The starting design is a 65-residue minibinder that pairs its strands with those of an SDR family NAD(P)-dependent oxidoreductase from the Terrabacteria group, possibly one domain of that enzyme. All structures and binding changes here are computed, not observed.

Target: MIVKLDITSNEQIQASVNAALERFGRIDVLVNNAGYGLLGYFEEMSENLIRQQIETNVFGTMKLTRAVLPTMRKQGTGWIIVISSTSGIKAVEGGSVYSASKFALEGWTEGMSIDLKPFGIQCMLVEPGAFQTYFFNEK

Starting binder: MITITIDPDDFEESDDVDEESIRAVLQAVFKDRDDFLVMMPGPDGEVEFSRGPAALARALKAIAR

Predicted complex (target, then binder):
Amino acid sequence: MIVKLDITSNEQIQASVNAALERFGRIDVLVNNAGYGLLGYFEEMSENLIRQQIETNVFGTMKLTRAVLPTMRKQGTGWIIVISSTSGIKAVEGGSVYSASKFALEGWTEGMSIDLKPFGIQCMLVEPGAFQTYFFNEK
Amino acid sequence: MITITIDPDDFEESDDVDEESIRAVLQAVFKDRDDFLVMMPGPDGEVEFSRGPAALARALKAIAR
Repeated sequence: MIVKLDITSNEQIQASVNAALERFGRIDVLVNNAGYGLLGYFEEMSENLIRQQIETNVFGTMKLTRAVLPTMRKQGTGWIIVISSTSGIKAVEGGSVYSASKFALEGWTEGMSIDLKPFGIQCMLVEPGAFQTYFFNEK
Repeated sequence: MITITIDPDDFEESDDVDEESIRAVLQAVFKDRDDFLVMMPGPDGEVEFSRGPAALARALKAIAR
């Protein structure tokens, strides 16, 4: 099943969760894979571009997770999988704002995992490499 | 908390240990269950709902690339 979702819209997030519950009755695993990489010199980035990076990668992830957690608590089980990056552990040239967003996810997930454990909810961080695309960059 | 890091800087031509580690973690966590629902945002502002460990493994493998 595919449902339209703007990860920054609380209304669309809640609609997606409700659609899942209506059709399936549960949500067992959330994969937080929404996001993108803002690259370039920090001084050349507009404030609006920087805000959009944080809004999508960090706040969007948090909003979606917040919408799903009540269901998982009621179930007594669930997995929150957060897609970070190796840029969330060590910054790279031209990636300062992107790395900031992924570092935020690292700290947030670690803290949240402590809070959620009593509810039977587990967390997983996945840290893919920043340059995984270049077997042939035209793929 | 489980952390899976896919090392991009040290390419080992004959070694795909990170992929096997992902599969092993999925096996340990979800073994033999095929009824669990996966919610995953996709590209283009869509969210996908899929069932079972095969769907989750495909999703994580695609992300890890």

Binder strand 1 hydrogen-bonds along target Cys123 to Gly129, strand 2 along target Asp28 to Val31, and strand 3 along target Met1 to Leu5. Two helices add hydrophobic contacts around target Trp79 and Ile81. Each variant is compared with its parent, the best design so far. Residues belong to the binder unless marked as the target's.

## Variant 1

Problem: Is the Glu46Ser variant predicted to be a better binder than the parent?

Solution: Yes, and it becomes the parent. In strand 3, glutamate packs against target Ile2, whereas serine only brushes target Ile2 through Leu5. These contacts do not explain the gain.

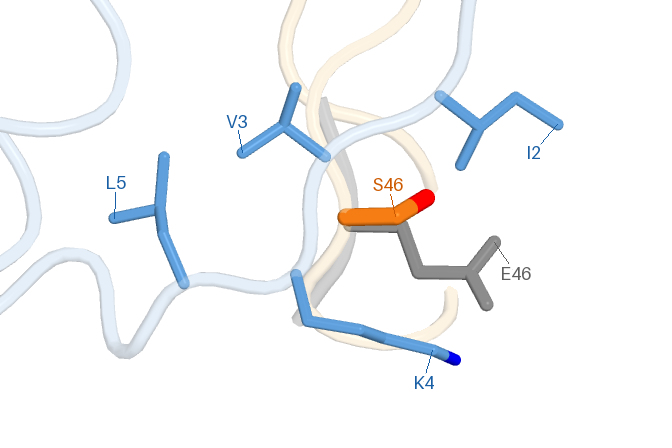
Glu46Ser beside target Ile2 to Leu5, with the old side chain gray, the new orange and target residues blue. Throughout, dashed lines are the polar contacts of just the one model drawn; the text follows the consensus of the predictions, so the two can differ.

## Variant 2

Problem: Would binding be better or worse after Phe30His + Met39Arg + Val47Ala + Phe49Leu?

Solution: Far worse, the model predicts, with no reliable pose. In the parent, Phe30 meets target Trp79, Met39 target Leu30, Val47 target Leu5 and Phe49 target Phe24. Shrinking or polarizing these side chains probably undermines hydrophobic packing.

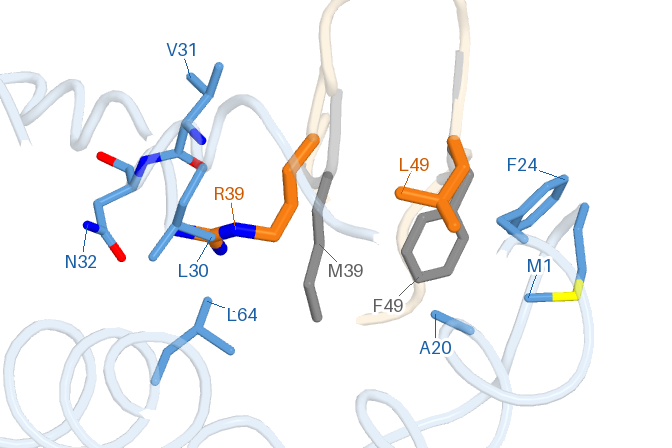
Met39Arg and Phe49Leu laid onto the parent's pose, near target Ala20, Phe24 and Leu30.

## Variant 3

Problem: Would Phe36Asp + Leu37Ile + Asp44Ile + Glu48Asp change binding?

Solution: Yes, predicted binding weakens. Loop residue 36 loses target Val29 and brings a negative charge near target Asp28, suggesting repulsion. Ile37 keeps its backbone bonds, while positions 44 and 48 have little contact before or after.

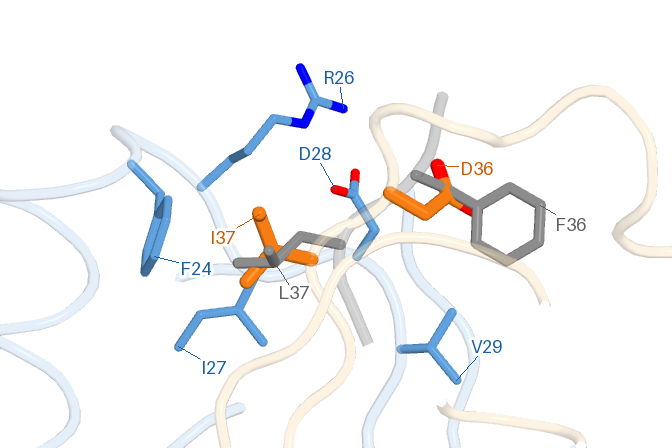
Leu37Ile and Phe36Asp near target Phe24, Asp28 and Val29.

## Variant 4

Problem: Does Pro8Asp + Val29Asp + Leu37Pro + Asp44Glu make a better binder?

Solution: No, a far poorer one is predicted, without a dependable pose. Proline lacks the backbone NH that Leu37 offers for pairing with target Asp28 and Val29. Asp29 puts charge where valine meets target Trp79. Either could be responsible.

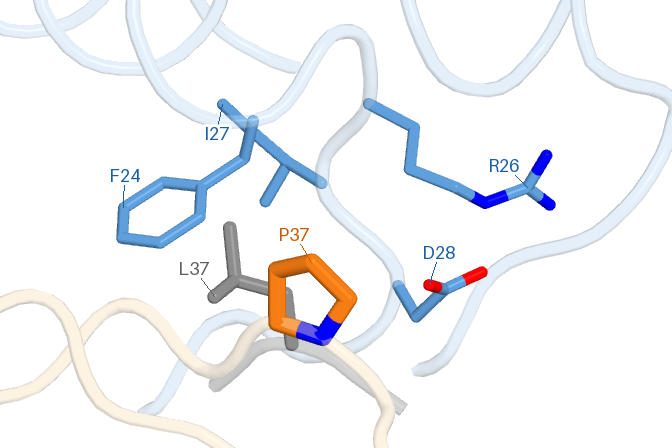
Leu37Pro beside target Phe24, Ile27 and Asp28.

## Variant 5

Problem: Is binding better or worse with Met1Pro + Ile2Val + Leu37Ile + Val47Ile?

Solution: Better in the model, so all four carry forward. Ile37 adds target Arg26 to its Phe24 and Ile27 contacts, and Ile47 reaches beyond target Leu5 to Ile7 and Ile13. Fuller packing may outweigh the contacts shed by the smaller Pro1 and Val2.

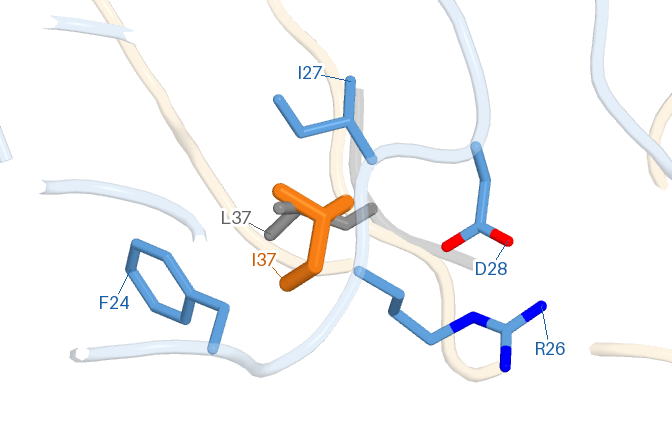
Leu37Ile beside target Phe24, Arg26 and Ile27.

## Variant 6

Problem: Would the binder hold differently after Arg33Val + Val38Asn + Ile47Asn + Leu56His?

Solution: Yes, it is expected to hold far more weakly, and its placement is uncertain. Val38 and Ile47 lie against target Val29 and Leu5 respectively, surfaces likely ill-suited to asparagine. Removing Arg33's like charge near target Arg26 does not rescue the combination.

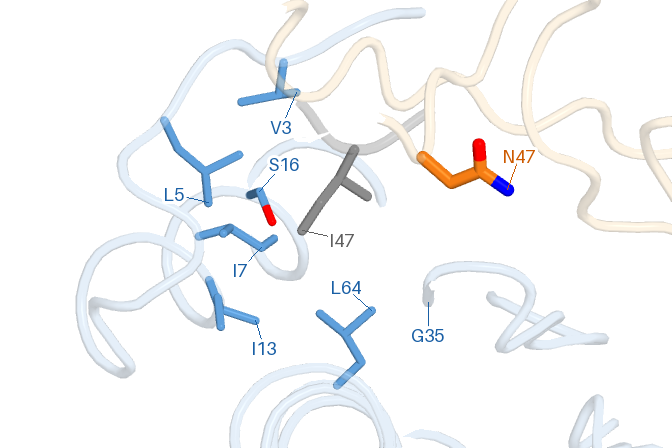
Ile47Asn laid onto the parent's pose, near target Leu5, Ile7 and Ile13.

## Variant 7

Problem: Does Thr5Arg + Pro8Arg + Met40Leu + Ala64Leu improve on the parent?

Solution: Yes, by prediction, making it the new parent. Arg5 replaces a hydrogen bond to target Glu127 with a salt bridge and touches target Thr86. Arg8 packs against target Gly129 and Phe131, Leu40 against target Val31, and Leu64 against target Pro128, where the earlier residues made little or no contact. Any of these may contribute.

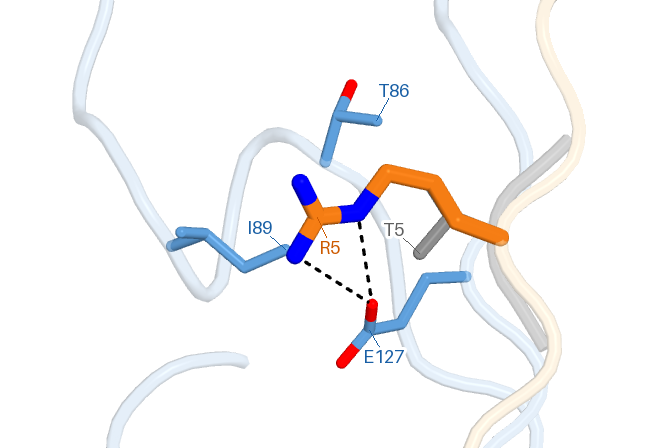
Thr5Arg with target Thr86, Ile89 and Glu127.

## Variant 8

Problem: Would Val25Leu + Phe36Met + Met39Leu help or hurt binding?

Solution: It hurts predicted binding badly. Position 25 loses target Met124, and position 36 target Val29. Leu39 trades target Val17 and Val68 for Ile27. All three remain hydrophobic, so shape seems to matter.

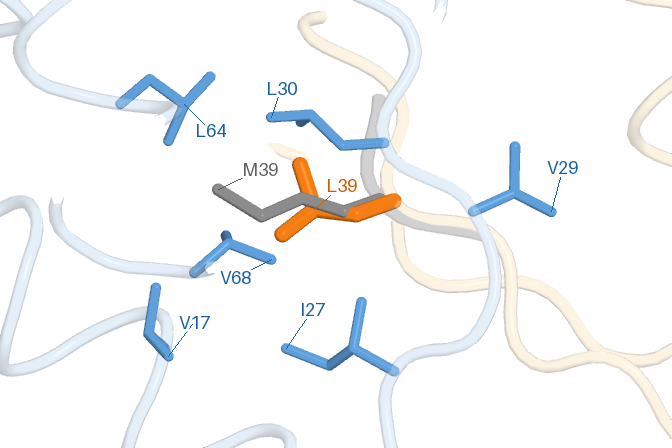
Met39Leu among target Val17, Ile27, Leu30 and Val68.

## Variant 9

Problem: Would Ile37Asn make any difference to binding?

Solution: Yes, computed binding is far weaker. Asparagine keeps strand 2's backbone bonds and adds a hydrogen bond to target Arg26's backbone, but loses packing against target Arg26 and Ile27. The polar bond apparently cannot replace hydrophobic contact.

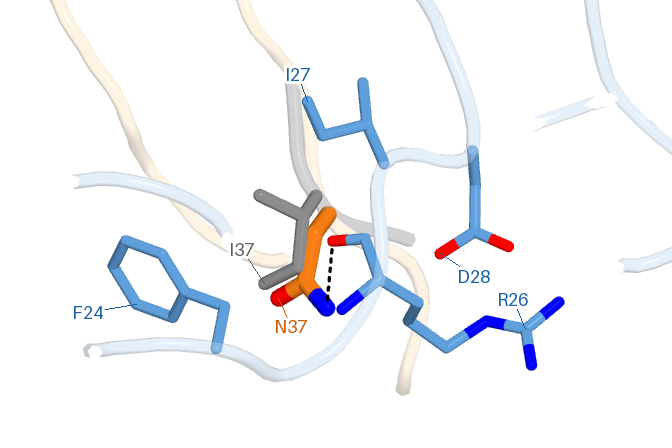
Ile37Asn beside target Phe24, Arg26 and Ile27.

## Variant 10

Problem: Is the Asp35Val variant a better binder?

Solution: No, it is modelled as far poorer. Aspartate grazes target Asp28 and valine grazes target Val29, which explains little. The pose shifts and Phe36 loses target Asp28, so aspartate may help shape this loop.

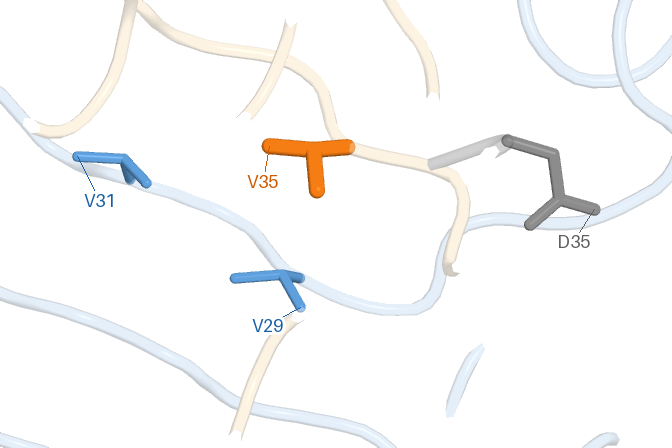
Asp35Val near target Val29 and Val31, with the parent laid onto the new pose.

## Variant 11

Problem: Does binding get better or worse after Asp9Gln + Val29Leu + Ile63Leu?

Solution: Worse, according to the prediction. In helix 1, Leu29 keeps target Trp79 and swaps target Val29 for Met124. Leu63 loses target Asn33, and neighboring Leu64 loses target Pro128. Gln9 makes only glancing contact. The helices may fit less well.

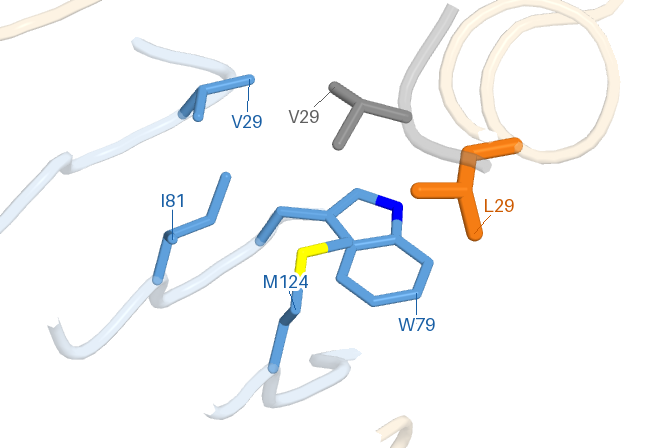
Val29Leu near target Val29, Trp79 and Met124.

## Variant 12

Problem: Would Ile6Leu + Pro43Ser + Ile63Ala alter binding?

Solution: Yes, predicted binding strengthens, and this becomes the parent. Leu6 keeps its backbone bonds and adds packing against target Val126 and Pro128. Ala63 gives up packing against target Asn33 and Ile83, while Leu60 gains target Val126. Position 43 stays clear of the target. Repacking around target Val126 is a plausible cause.

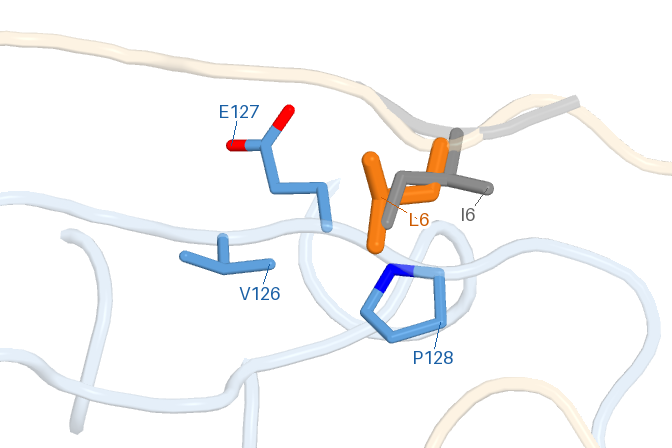
Ile6Leu beside target Val126, Glu127 and Pro128.

## Variant 13

Problem: Does Pro41Leu give a better binder?

Solution: No, the model rates it poorer. In strand 2, leucine keeps target Leu64, adds target Ile7 and Ala34, and forms more backbone bonds. However, Ile47 loses target Ile7 and Phe49 loses target Val3, so the gains may come at strand 3's expense.

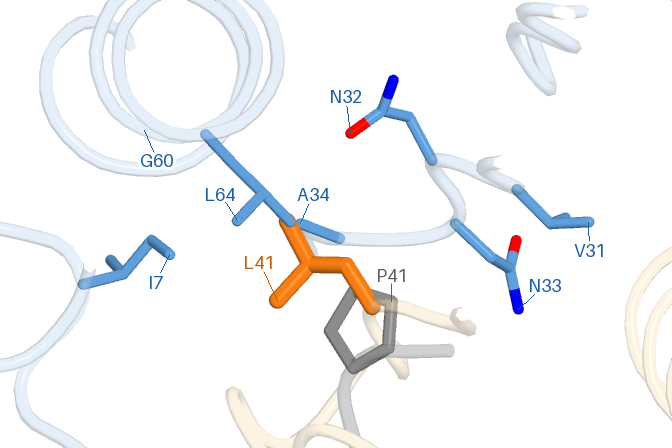
Pro41Leu among target Ile7, Asn33, Ala34 and Leu64.

## Variant 14

Problem: Would binding improve or worsen with Ile4Thr + Arg8Trp + Asp9Glu + Leu40Glu?

Solution: It is predicted to worsen greatly, and the pose shifts. Position 4 loses target Met124 and its backbone bonds to target Leu125 and Glu127. Trp8 and Glu9 find no lasting contact, and Glu40 hydrogen-bonds to target Asn33 but loses target Val31. Strand 1 appears to peel away.

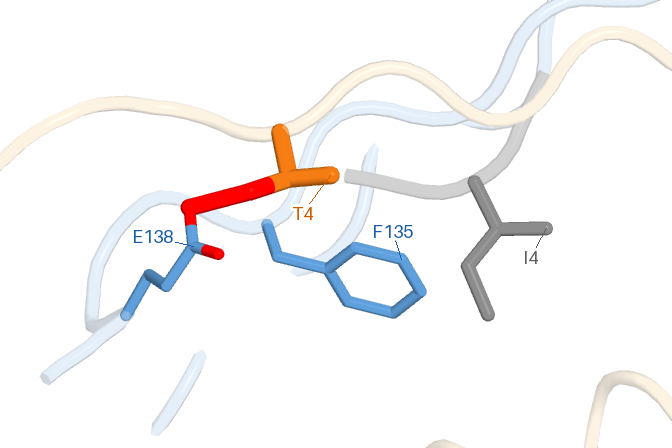
Ile4Thr near target Phe135 and Glu138, with the parent laid onto the new pose.

## Variant 15

Problem: Would Leu56Tyr leave binding any different?

Solution: Yes, far weaker in the model. From helix 2, leucine packs against target Val31 and Ile81, whereas tyrosine only skims target Val31. The bulky ring probably fits this aliphatic patch poorly.

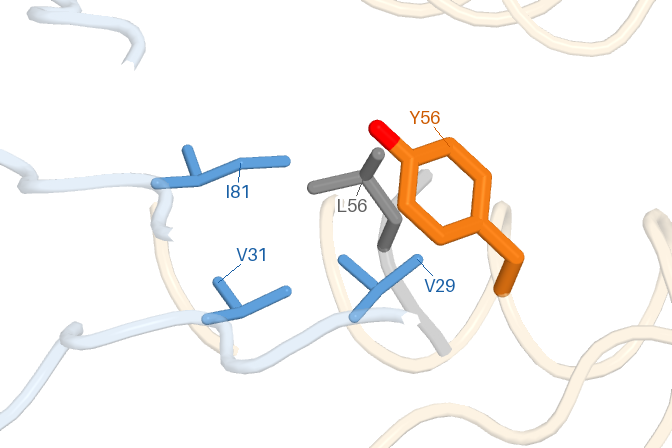
Leu56Tyr near target Val29, Val31 and Ile81.

## Variant 16

Problem: Is Thr3Leu + Asp35His + Gly45Phe + Arg65Gln a better binder than the parent?

Solution: No, it is predicted to be far poorer. Leu3 gains packing against target Leu125, His35 against target Phe24, and Phe45 against target Leu5 and Ile7, while position 65 remains unengaged. But the pose shifts, and Val25 loses target Met124. The new contacts may reflect a less favorable arrangement.

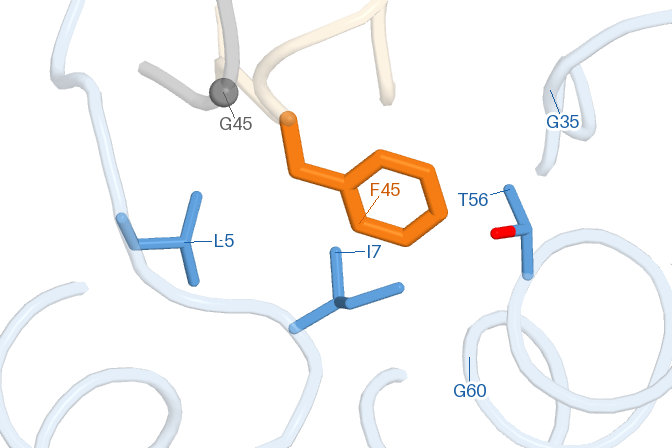
Gly45Phe among target Leu5, Ile7, Thr56 and Gly60.

## Variant 17

Problem: Would binding be better or worse after Pro1Lys + Arg8His + Val29Phe + Leu56Met?

Solution: Far worse, by computation. Position 1 loses target Glu110, Ser113 and Cys123, His8 makes no lasting contact, and Arg5 loses packing against target Glu127, suggesting that strand 1 loosens. Phe29 also loses target Val29, and Met56 target Ile81.

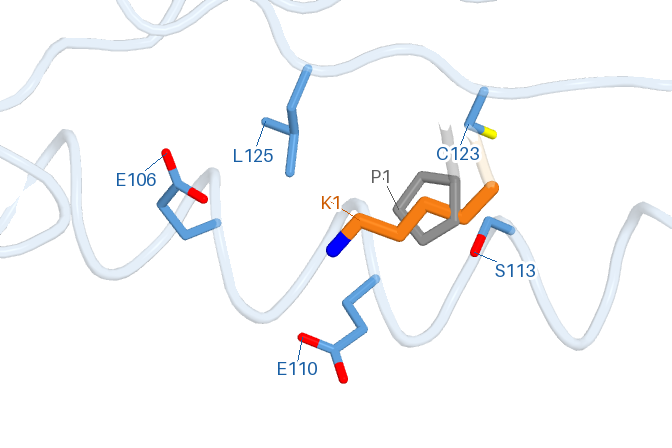
Pro1Lys near target Glu110, Ser113 and Cys123.

## The resulting design

Variant 12 is the best overall, retaining the substitutions of variants 1, 5 and 7 alongside its own. It is predicted to bind far better than the starting design, through a confidently modelled interface.

Final binder: PVTIRLDRDDFEESDDVDEESIRAVLQAVFKDRDDFIVMLPGSDGSIEFSRGPAALARALKAALR

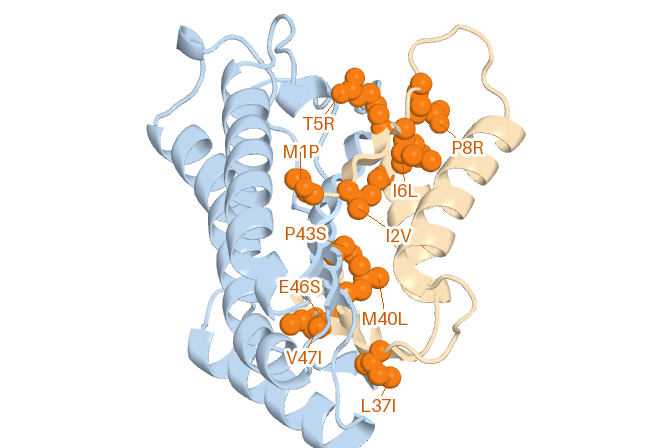
The final complex, with the target pale blue, the binder pale orange and side chains that differ from the start as orange spheres.

## What the target wants

The predictions favor three paired strands supported by closely fitting hydrophobic side chains. In strand 1, Val2, Ile4 and Leu6 meet target Trp79, Met124 and Val126, while Arg5 complements target Glu127. In strand 2, Ile37 covers target Phe24 and Ile27, Met39 reaches target Val17 and Val68, and Leu40 meets target Val31. In strand 3, a small serine suits position 46, Ile47 covers target Leu5 and Ile7, and Phe49 meets target Ala20 and Phe24. The helices supply aliphatic side chains at 25, 29, 56, 60 and 64. Many of these preferences rest on grouped substitutions and remain tentative.

Single substitutions argue most directly against asparagine at 37, valine at 35, tyrosine at 56 and leucine at 41. Grouped ones also caution against negative charge beside target Asp28, proline at 37, and polar side chains on hydrophobic patches. Extra contacts appear worthwhile only when the rest of the binder stays seated.